The starting design is a 118-residue nanobody with no dependable modelled position on its target, a DUF721 domain-containing protein. All structures and binding effects described here are computed predictions, not measurements.

Target sequence: MKDKKPRLCKEGEPLEGRKVLDFVLRSLDIRTDNPKAAIGFEWQKIIGNRLYPHVKIVEIKGTTLVLRADHPSWAQIALMQQKKILALITKKYPSLGIKSIQMLSS

Starting design: QVKLEESGGGLVQAGGSLRLSCAASGSISSIFDVGWFRQAPGKEREFVADINMRDGTTYYADSVKGRFTIYRDNYKNTVYLQMNSLKPEDTAVYYCNALLASTGDEYWGQGTQVTVSS

Predicted starting complex, target first:
């Protein structure tokens, strides 16, 4: 996806509606090295509706996605699904190179 | 197997109140968390509130904080959602959901309609 940046910023308007935010996020990730924003945009779909209110992205450190849960029980459930979560991230964002999850709990 | 039955929905004027009930039956001792979700026509199902069945910890979506209260009745295996200061944007089908700790399996009720008129 090597379209020129002028399309992203020109007049601030309309790429096709369903792709506007995706295109902006991909452009920012490539140029700004902001992989947290890319995963953050789709975090609810990646982590699932039950975990989403309770498990937040803290940061990405190298190849490690750092998460925080608001309760130890939610941390445990997220870790039980760790392979599923990593598989989804690797499939959708292979260029980020995420290989592991570190879970922080409150 | 866990079976959930919602009740308490209905039509109410803006500013009014309703209490939803979620009665659980079956293998209920393994339930970790009970939550409420809602779905308006043409929208995705969204989280409203949940309660940890082991320690009573509650969590609310920002859109309902201060207006809705989730609580349980230990003797009836029932979780309630008290909805106050209702707004037309609260209109939706409300679904109860139970999450089992050991498997991560979830069970859904059939839903109860809440309609808030202005």
């Amino acid at each position: 996806m090597k379209d020129k940046k002028p399309r992203l910023c020109k007049e601030g308007e309309p790429l096709e509606g369903r792709k506007v935010l995706d295109f902006v996020l991909r452009s920012l990730d490539i140029r700004t090295d902001n992989p947290k924003a890319a995963i953050g945009f789709e975090w609810q779909k990646i982590i699932g509706n039950r975990l989403y209110p309770h498990v937040k992205i803290v940061e990405i450190k190298g190849t490690t996605l750092v998460l925080r849960a608001d309760h130890p029980s939610w941390a445990q459930i997220a870790l039980m699904q760790q392979k599923k979560i990593l598989a989804l991230i690797t499939k959708k964002y292979p260029s980020l190179g995420i290989k592991s999850i570190q879970m922080l709990s409150s | 197997q866990v079976k959930l039955e919602e009740s308490g929905g209905g039509l109410v004027q803006a500013g009014g109140s309703l209490r939803l009930s979620c009665a659980a039956s079956g293998s209920i001792s393994s339930i970790f968390d009970v939550g409420w979700f809602r779905q308006a026509p043409g929208k995705e199902r969204e989280f409203v509130a949940d309660i940890n069945m082991r320690d009573g910890t509650t969590y609310y979506a920002d859109s309902v904080k201060g207006r809705f209260t989730i609580y349980r009745d230990n003797y009836k295996n029932t979780v309630y959602l008290q909805m106050n200061s209702l707004k037309p944007e609260d209109t939706a089908v409300y679904y109860c959901n139970a999450l089992l700790a050991s498997t991560g399996d979830e069970y859904w009720g059939q839903g109860t309609q809440v309609t808030v008129s202005s």

Residues are numbered sequentially along each chain, not by an antibody scheme. Each mutant is made from, and compared with, the best design so far, called the parent sequence. Replacements carry forward only when the mutant improves on it.

## D33T + Y59W + N97E

Is D33T + Y59W + N97E, which alters each of the nanobody's binding loops (CDRs), predicted to bind more strongly? No, it appears to bind more weakly. The replacements move an acid from CDR1 to CDR3 and enlarge a CDR2 ring, but neither design docks reliably, so contacts cannot explain the loss.

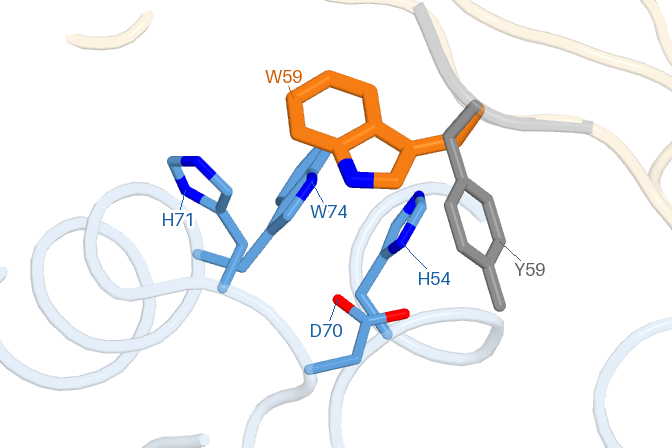
Y59W near target His54, Asp70, His71 and Trp74, with the old binder overlaid on the new pose, the old side chain gray, the new one orange and target residues blue. Throughout, dashed lines are the polar contacts of just the one model drawn; the text follows the consensus of the predictions, so the two can differ.

## D50E

D50E lengthens an acidic side chain in CDR2. Is the modelled binding tighter or looser? Looser. The charge is unchanged, so length may matter, though there is still no settled pose to inspect.

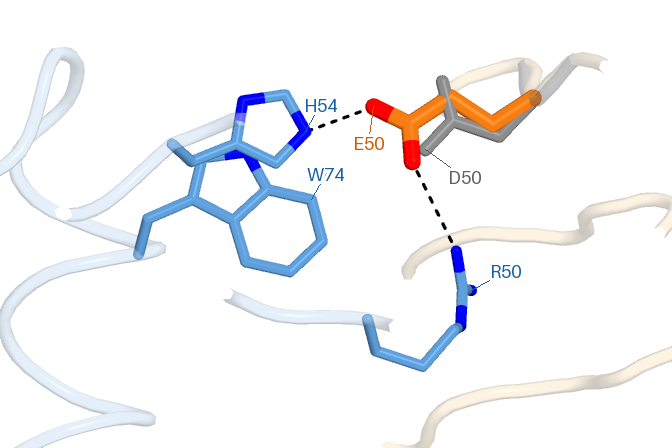
An overlay of D50E near target Arg50, His54 and Trp74.

## V34R + G35D

What does V34R + G35D, which puts opposite charges side by side in CDR1, do to predicted binding? It impairs it. Position 34 usually points into a nanobody's core, where arginine would fit poorly, but without a credible complex that is conjecture.

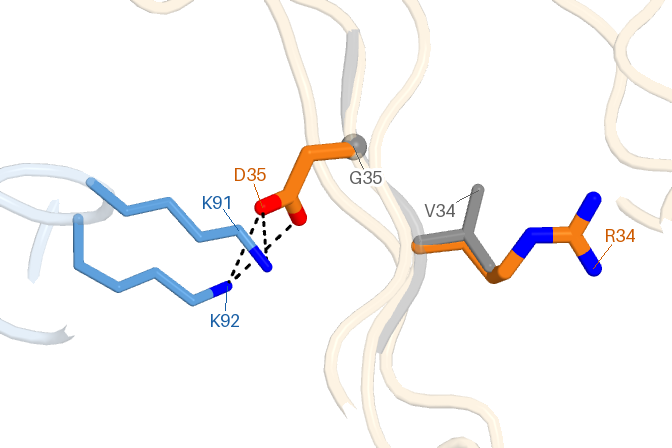
An overlay of V34R + G35D near target Lys91 and Lys92.

## N97K

N97K puts a long, positive side chain at the base of CDR3. Is predicted binding up, down or flat? Down. The binder's placement remains uncertain, leaving no contact to blame.

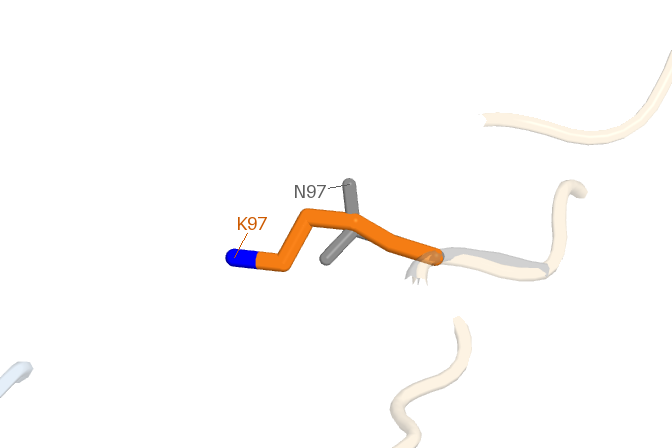
An overlay of N97K, with no target residue close enough to draw.

## D33S + S102P

D33S + S102P removes an acid from CDR1 and puts a rigid proline in CDR3. How does it fare? Predicted binding is greatly improved, and this mutant becomes the parent sequence.

The binder now adopts a definite pose. Its Ser33 hydrogen-bonds to target Arg50, including through the backbone, and rests against target Trp74, while its Pro102 only grazes target Gln76, Ile77 and Met80. A small, neutral hydroxyl may suit the space beside tryptophan better than a charge, and proline may steady the loop. Their contributions cannot be separated.

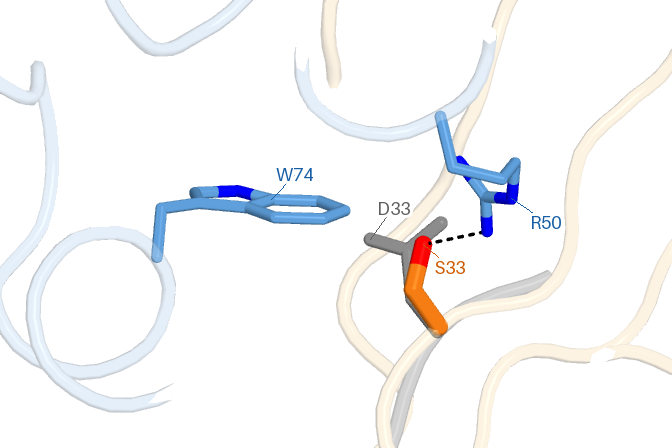
D33S beside target Arg50 and Trp74.

## G35R

Binder Gly35 lies just within reach of target Arg50. Is G35R predicted to bind more strongly? No, it appears weaker. The binder shifts to a different pose, with Arg35 brushing target Ser73 and Trp74. A bulky positive group probably cannot sit so near the target's arginine.

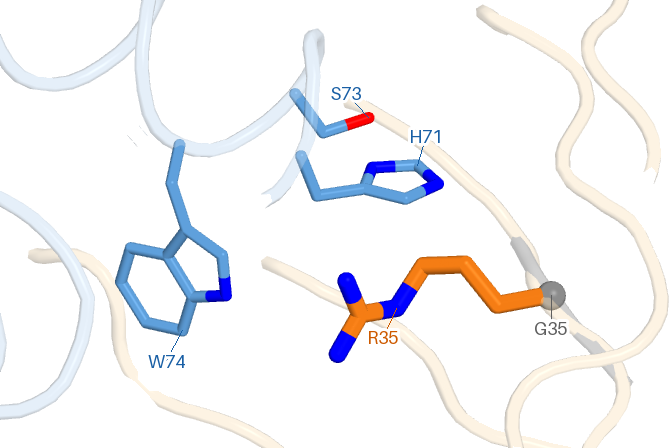
An overlay of G35R near target His71, Ser73 and Trp74.

## N97D

Binder Asn97 lies against target Arg50 and hydrogen-bonds to it. Does N97D tighten or loosen the modelled binding? Neither; it does about as well, and Asn97 stays.

Asp97 keeps the packing and forms a salt bridge to that arginine, as does binder Glu106. The cost of stripping water from the charges may cancel their added attraction.

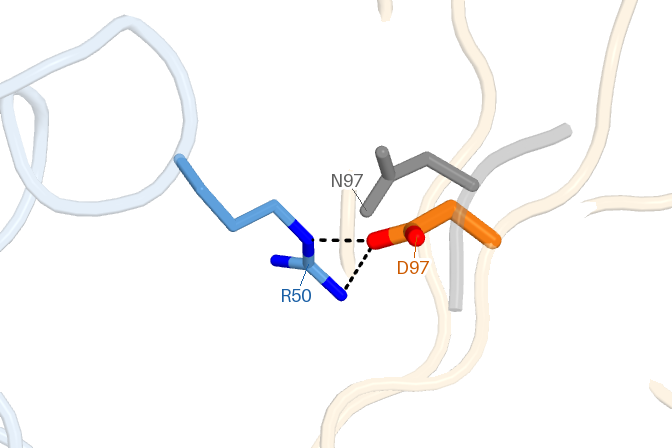
N97D beside target Arg50.

## V34I + Y59K + D105K

Binder Val34 skims target Arg50, Tyr59 leans on target Pro53 and His54, and Asp105 has no lasting contact. What does V34I + Y59K + D105K do? It enhances predicted binding, and all three replacements join the parent sequence.

Lys59 preserves the packing while adding a hydrogen bond to the backbone of target Pro53 and a salt bridge to target Asp70. Lysine suits such a spot, offering a hydrocarbon stem and a charged tip. Ile34 and Lys105 gain no contacts, so Lys59 is the likeliest contributor, though it is not tested alone.

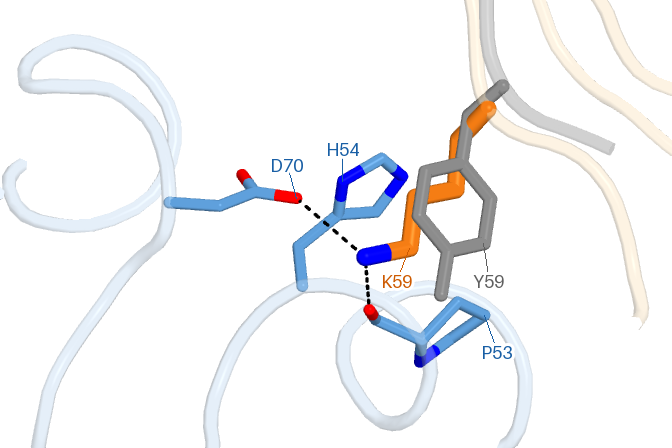
Y59K beside target Pro53, His54 and Asp70.

## G35E + L99V + T103V

Binder Leu99 nestles against target Arg50 and Trp74, while Gly35 and Thr103 lightly touch target Arg50 and Gln81, respectively. Which way does predicted binding move after G35E + L99V + T103V? Sharply down, and the defined pose is lost. Valine may be too short to fill leucine's place, or glutamate may crowd the target arginine.

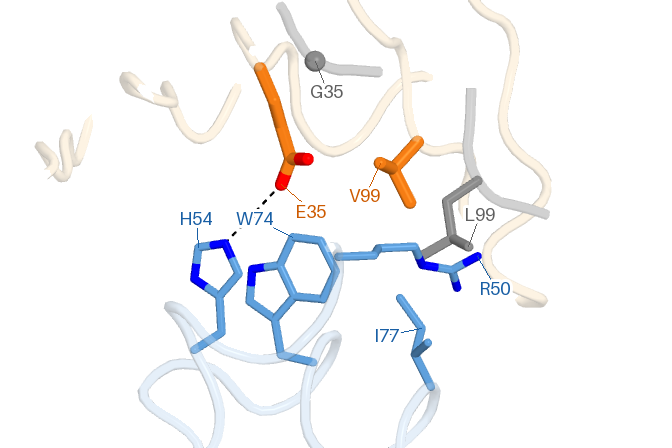
G35E + L99V near target Arg50, His54, Trp74 and Ile77.

## F32L + K59Y

Binder Phe32 covers target Ser73 and Trp74, and Lys59 engages target Pro53, His54 and Asp70. What is the outcome of F32L + K59Y? Predicted binding is impaired.

Leu32 reaches Ser73 but not Trp74, and Tyr59 packs without lysine's hydrogen bond or salt bridge. Either loss could be responsible, and a new contact between binder Leu99 and target Ile77 apparently does not compensate.

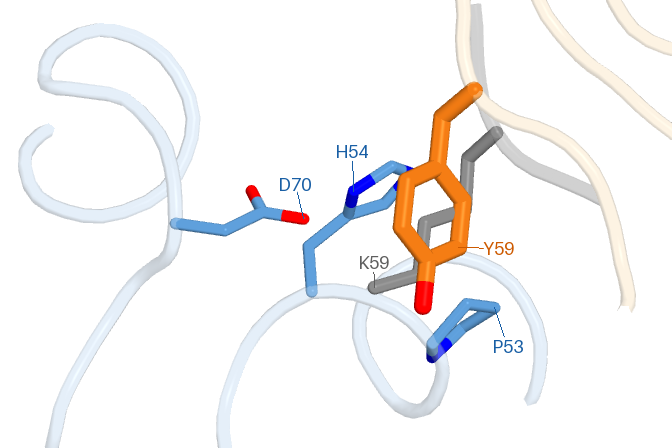
K59Y beside target Pro53, His54 and Asp70.

## G35D + T57D

Binder Gly35 borders target Arg50, while Thr57 has no steady partner. Is G35D + T57D expected to bind more strongly? No, it appears far weaker and no longer docks convincingly. An acid near arginine sounds attractive, but position 35 may lack room for one. Asp57 could also contribute.

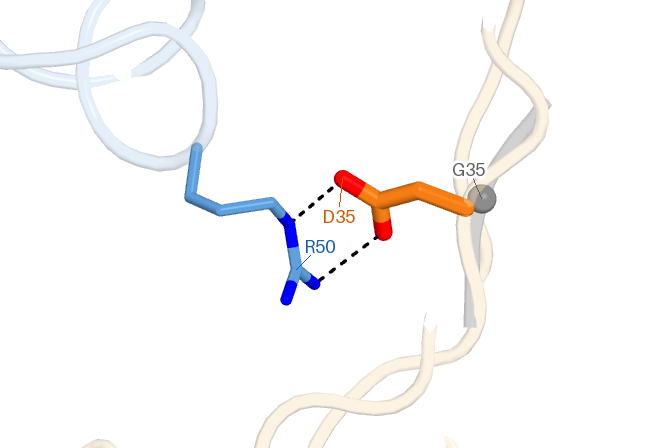
G35D near target Arg50.

## S33N + N97H + E106G

Binder Ser33, Asn97 and Glu106 all meet target Arg50, the first two through hydrogen bonds, and Ser33 also touches target Trp74. Is S33N + N97H + E106G predicted to hold more tightly or more loosely? Much more loosely, with no trustworthy pose. Enlarging two of the arginine's neighbours and removing another's side chain probably dismantles its pocket.

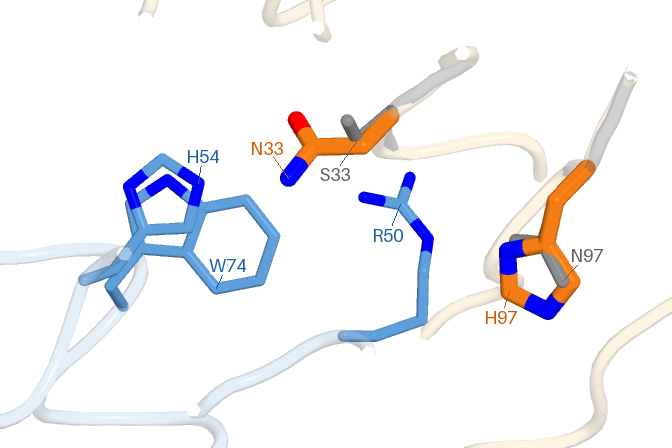
An overlay of S33N + N97H near target Arg50, His54 and Trp74.

## D50F + K59H

Binder Asp50 forms a salt bridge with target Arg50 and a hydrogen bond with target His54, while binder Lys59 pairs with target Asp70. What does D50F + K59H do to computed binding? It impairs it severely, leaving the placement uncertain. Phenylalanine cannot supply aspartate's polar bonds, and histidine is shorter than lysine and mostly neutral, so both salt bridges are probably forfeited.

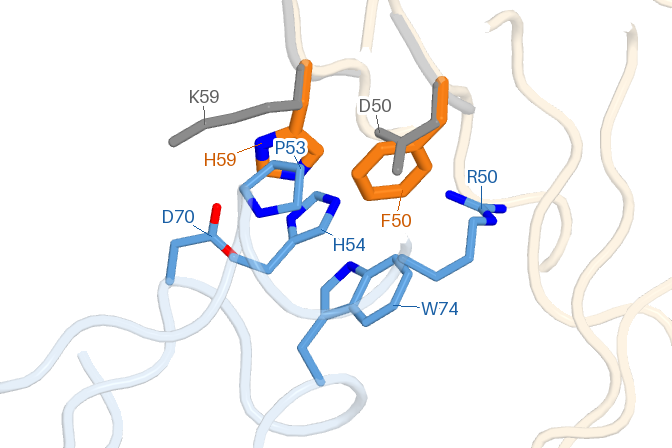
An overlay of D50F + K59H near target Arg50, Pro53, His54, Asp70 and Trp74.

## I34D + G35D + T103K

Binder Ile34 and Gly35 sit at the fringe of target Arg50, and Thr103 at the fringe of target Gln81. Is predicted binding up, down or flat after I34D + G35D + T103K? Far down, and no clear pose survives. Such light contacts hardly explain the drop, but adjacent acids at probably buried positions may disturb the nanobody itself.

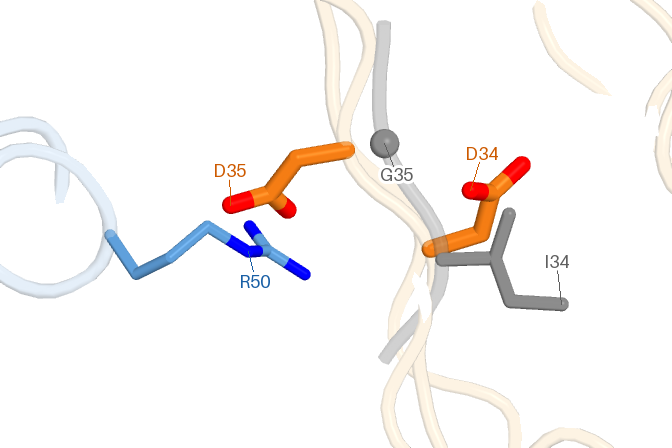
An overlay of I34D + G35D near target Arg50.

## G104A

Binder Gly104 makes only glancing contact with target Gln81. How does G104A fare? Predicted binding improves, and Ala104 enters the parent sequence.

Alanine now packs against Gln81, and elsewhere binder Thr57 settles against target His71. The added methyl group may fill a small gap while making CDR3 less flexible.

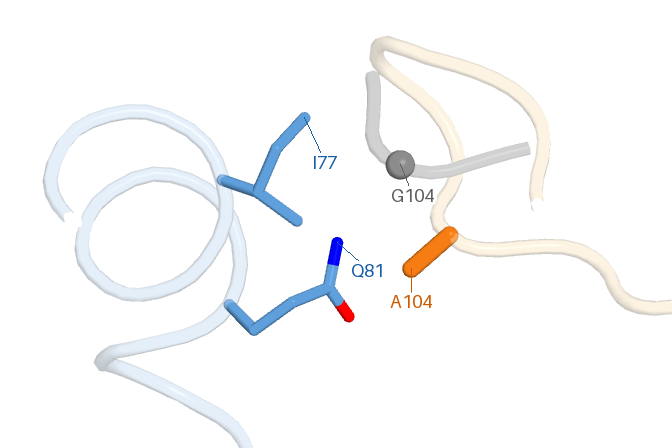
G104A beside target Ile77 and Gln81.

## G35A + D50E

Binder Gly35 just reaches target Arg50, and binder Asp50 bonds to both that arginine and target His54. Is G35A + D50E predicted to bind more strongly? No, it appears much weaker.

Locally, Ala35 presses on the arginine, and Glu50 keeps both bonds while packing against His54. Binder Ala101 also meets target Ile77. However, binder Asp55 and Thr57 lose their hold on target His71, and Lys59 loses its hydrogen bond to target Pro53. Extra bulk at the centre may lever CDR2 away.

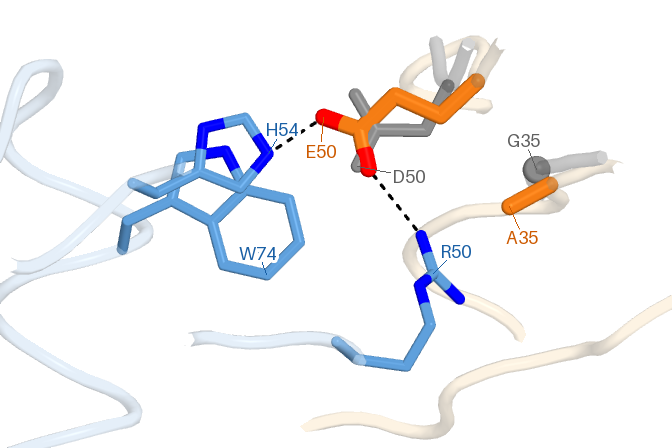
G35A + D50E near target Arg50, His54 and Trp74.

## S33A + T57N + A98W

Binder Ser33 hydrogen-bonds to target Arg50 and touches Trp74, Thr57 rests on target His71, and Ala98 grazes target Arg50. Does S33A + T57N + A98W tighten or loosen predicted binding? It loosens it.

Ala33 keeps the tryptophan contact but lacks the hydrogen bond, Asn57 scarcely reaches His71, and Trp98 finds no steady partner. These losses plausibly outweigh new packing between binder Leu99 and target Ile77.

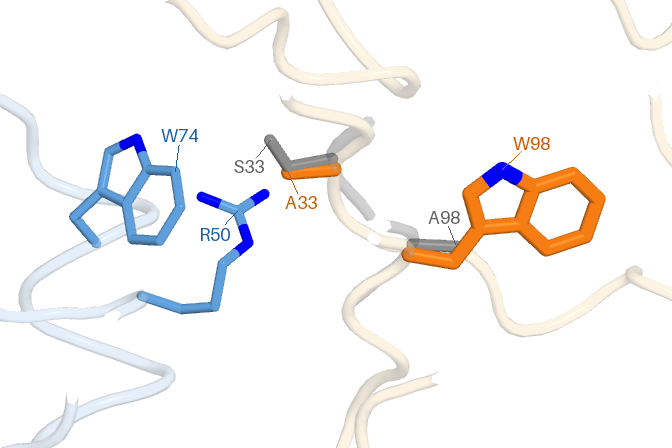
S33A + A98W near target Arg50 and Trp74.

## F32Y

Binder Phe32 now lies against target Ser73, Trp74 and Ile77. What does F32Y do to modelled binding? It impairs it greatly, and the pose becomes unreliable. Tyrosine adds only a hydroxyl, which suggests that this largely nonpolar patch has no room or bonding partner for one.

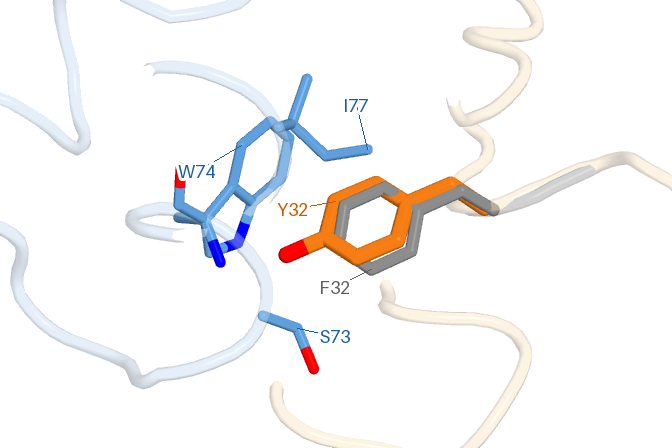
An overlay of F32Y near target Ser73, Trp74 and Ile77.

## What the target wants

The best design carries D33S + V34I + Y59K + S102P + G104A + D105K. It has a confidently modelled interface and is predicted to bind far better than the start.

Final sequence: QVKLEESGGGLVQAGGSLRLSCAASGSISSIFSIGWFRQAPGKEREFVADINMRDGTTKYADSVKGRFTIYRDNYKNTVYLQMNSLKPEDTAVYYCNALLAPTAKEYWGQGTQVTVSS

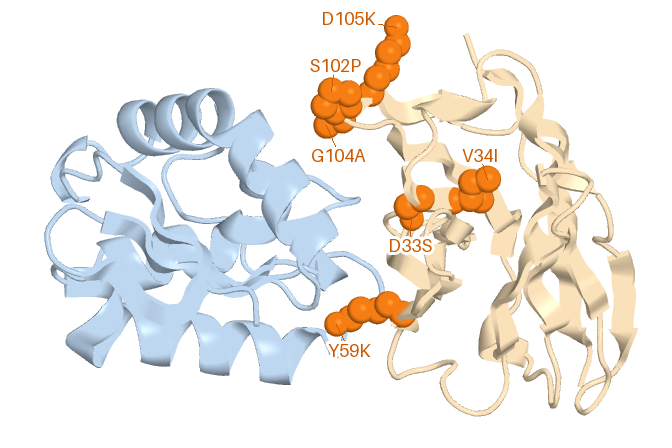
The whole final complex, with the target pale blue, the binder pale orange and side chains that differ from the start as orange spheres.

The predictions favor a snug pocket around target Arg50. The binder supplies a short acid at Asp50, compact hydrogen-bonding side chains at Ser33 and Asn97, and packing from Leu99, Glu106 and framework Phe37. Aspartate at 97 is tolerated but brings no clear gain.

Along the target helix bearing Trp74, they favor nonpolar groups: binder Phe32 against Ser73, Trp74 and Ile77, Pro102 against Met80, and Ala104 against Gln81, which also shares a backbone hydrogen bond with binder Thr103. In CDR2, they favor a long, positive Lys59 reaching across target Pro53 and His54 to Asp70, with binder Asp55 and Thr57 holding target His71.

They weigh against crowding the pocket or removing its polar bonds. Every mutant that replaces binder Phe32, Gly35 or Asp50 fares worse, although many carry other replacements too. Even the conservative F32Y and D50E lose predicted binding on their own, so the safer course is to preserve this centre and seek added contacts around its rim.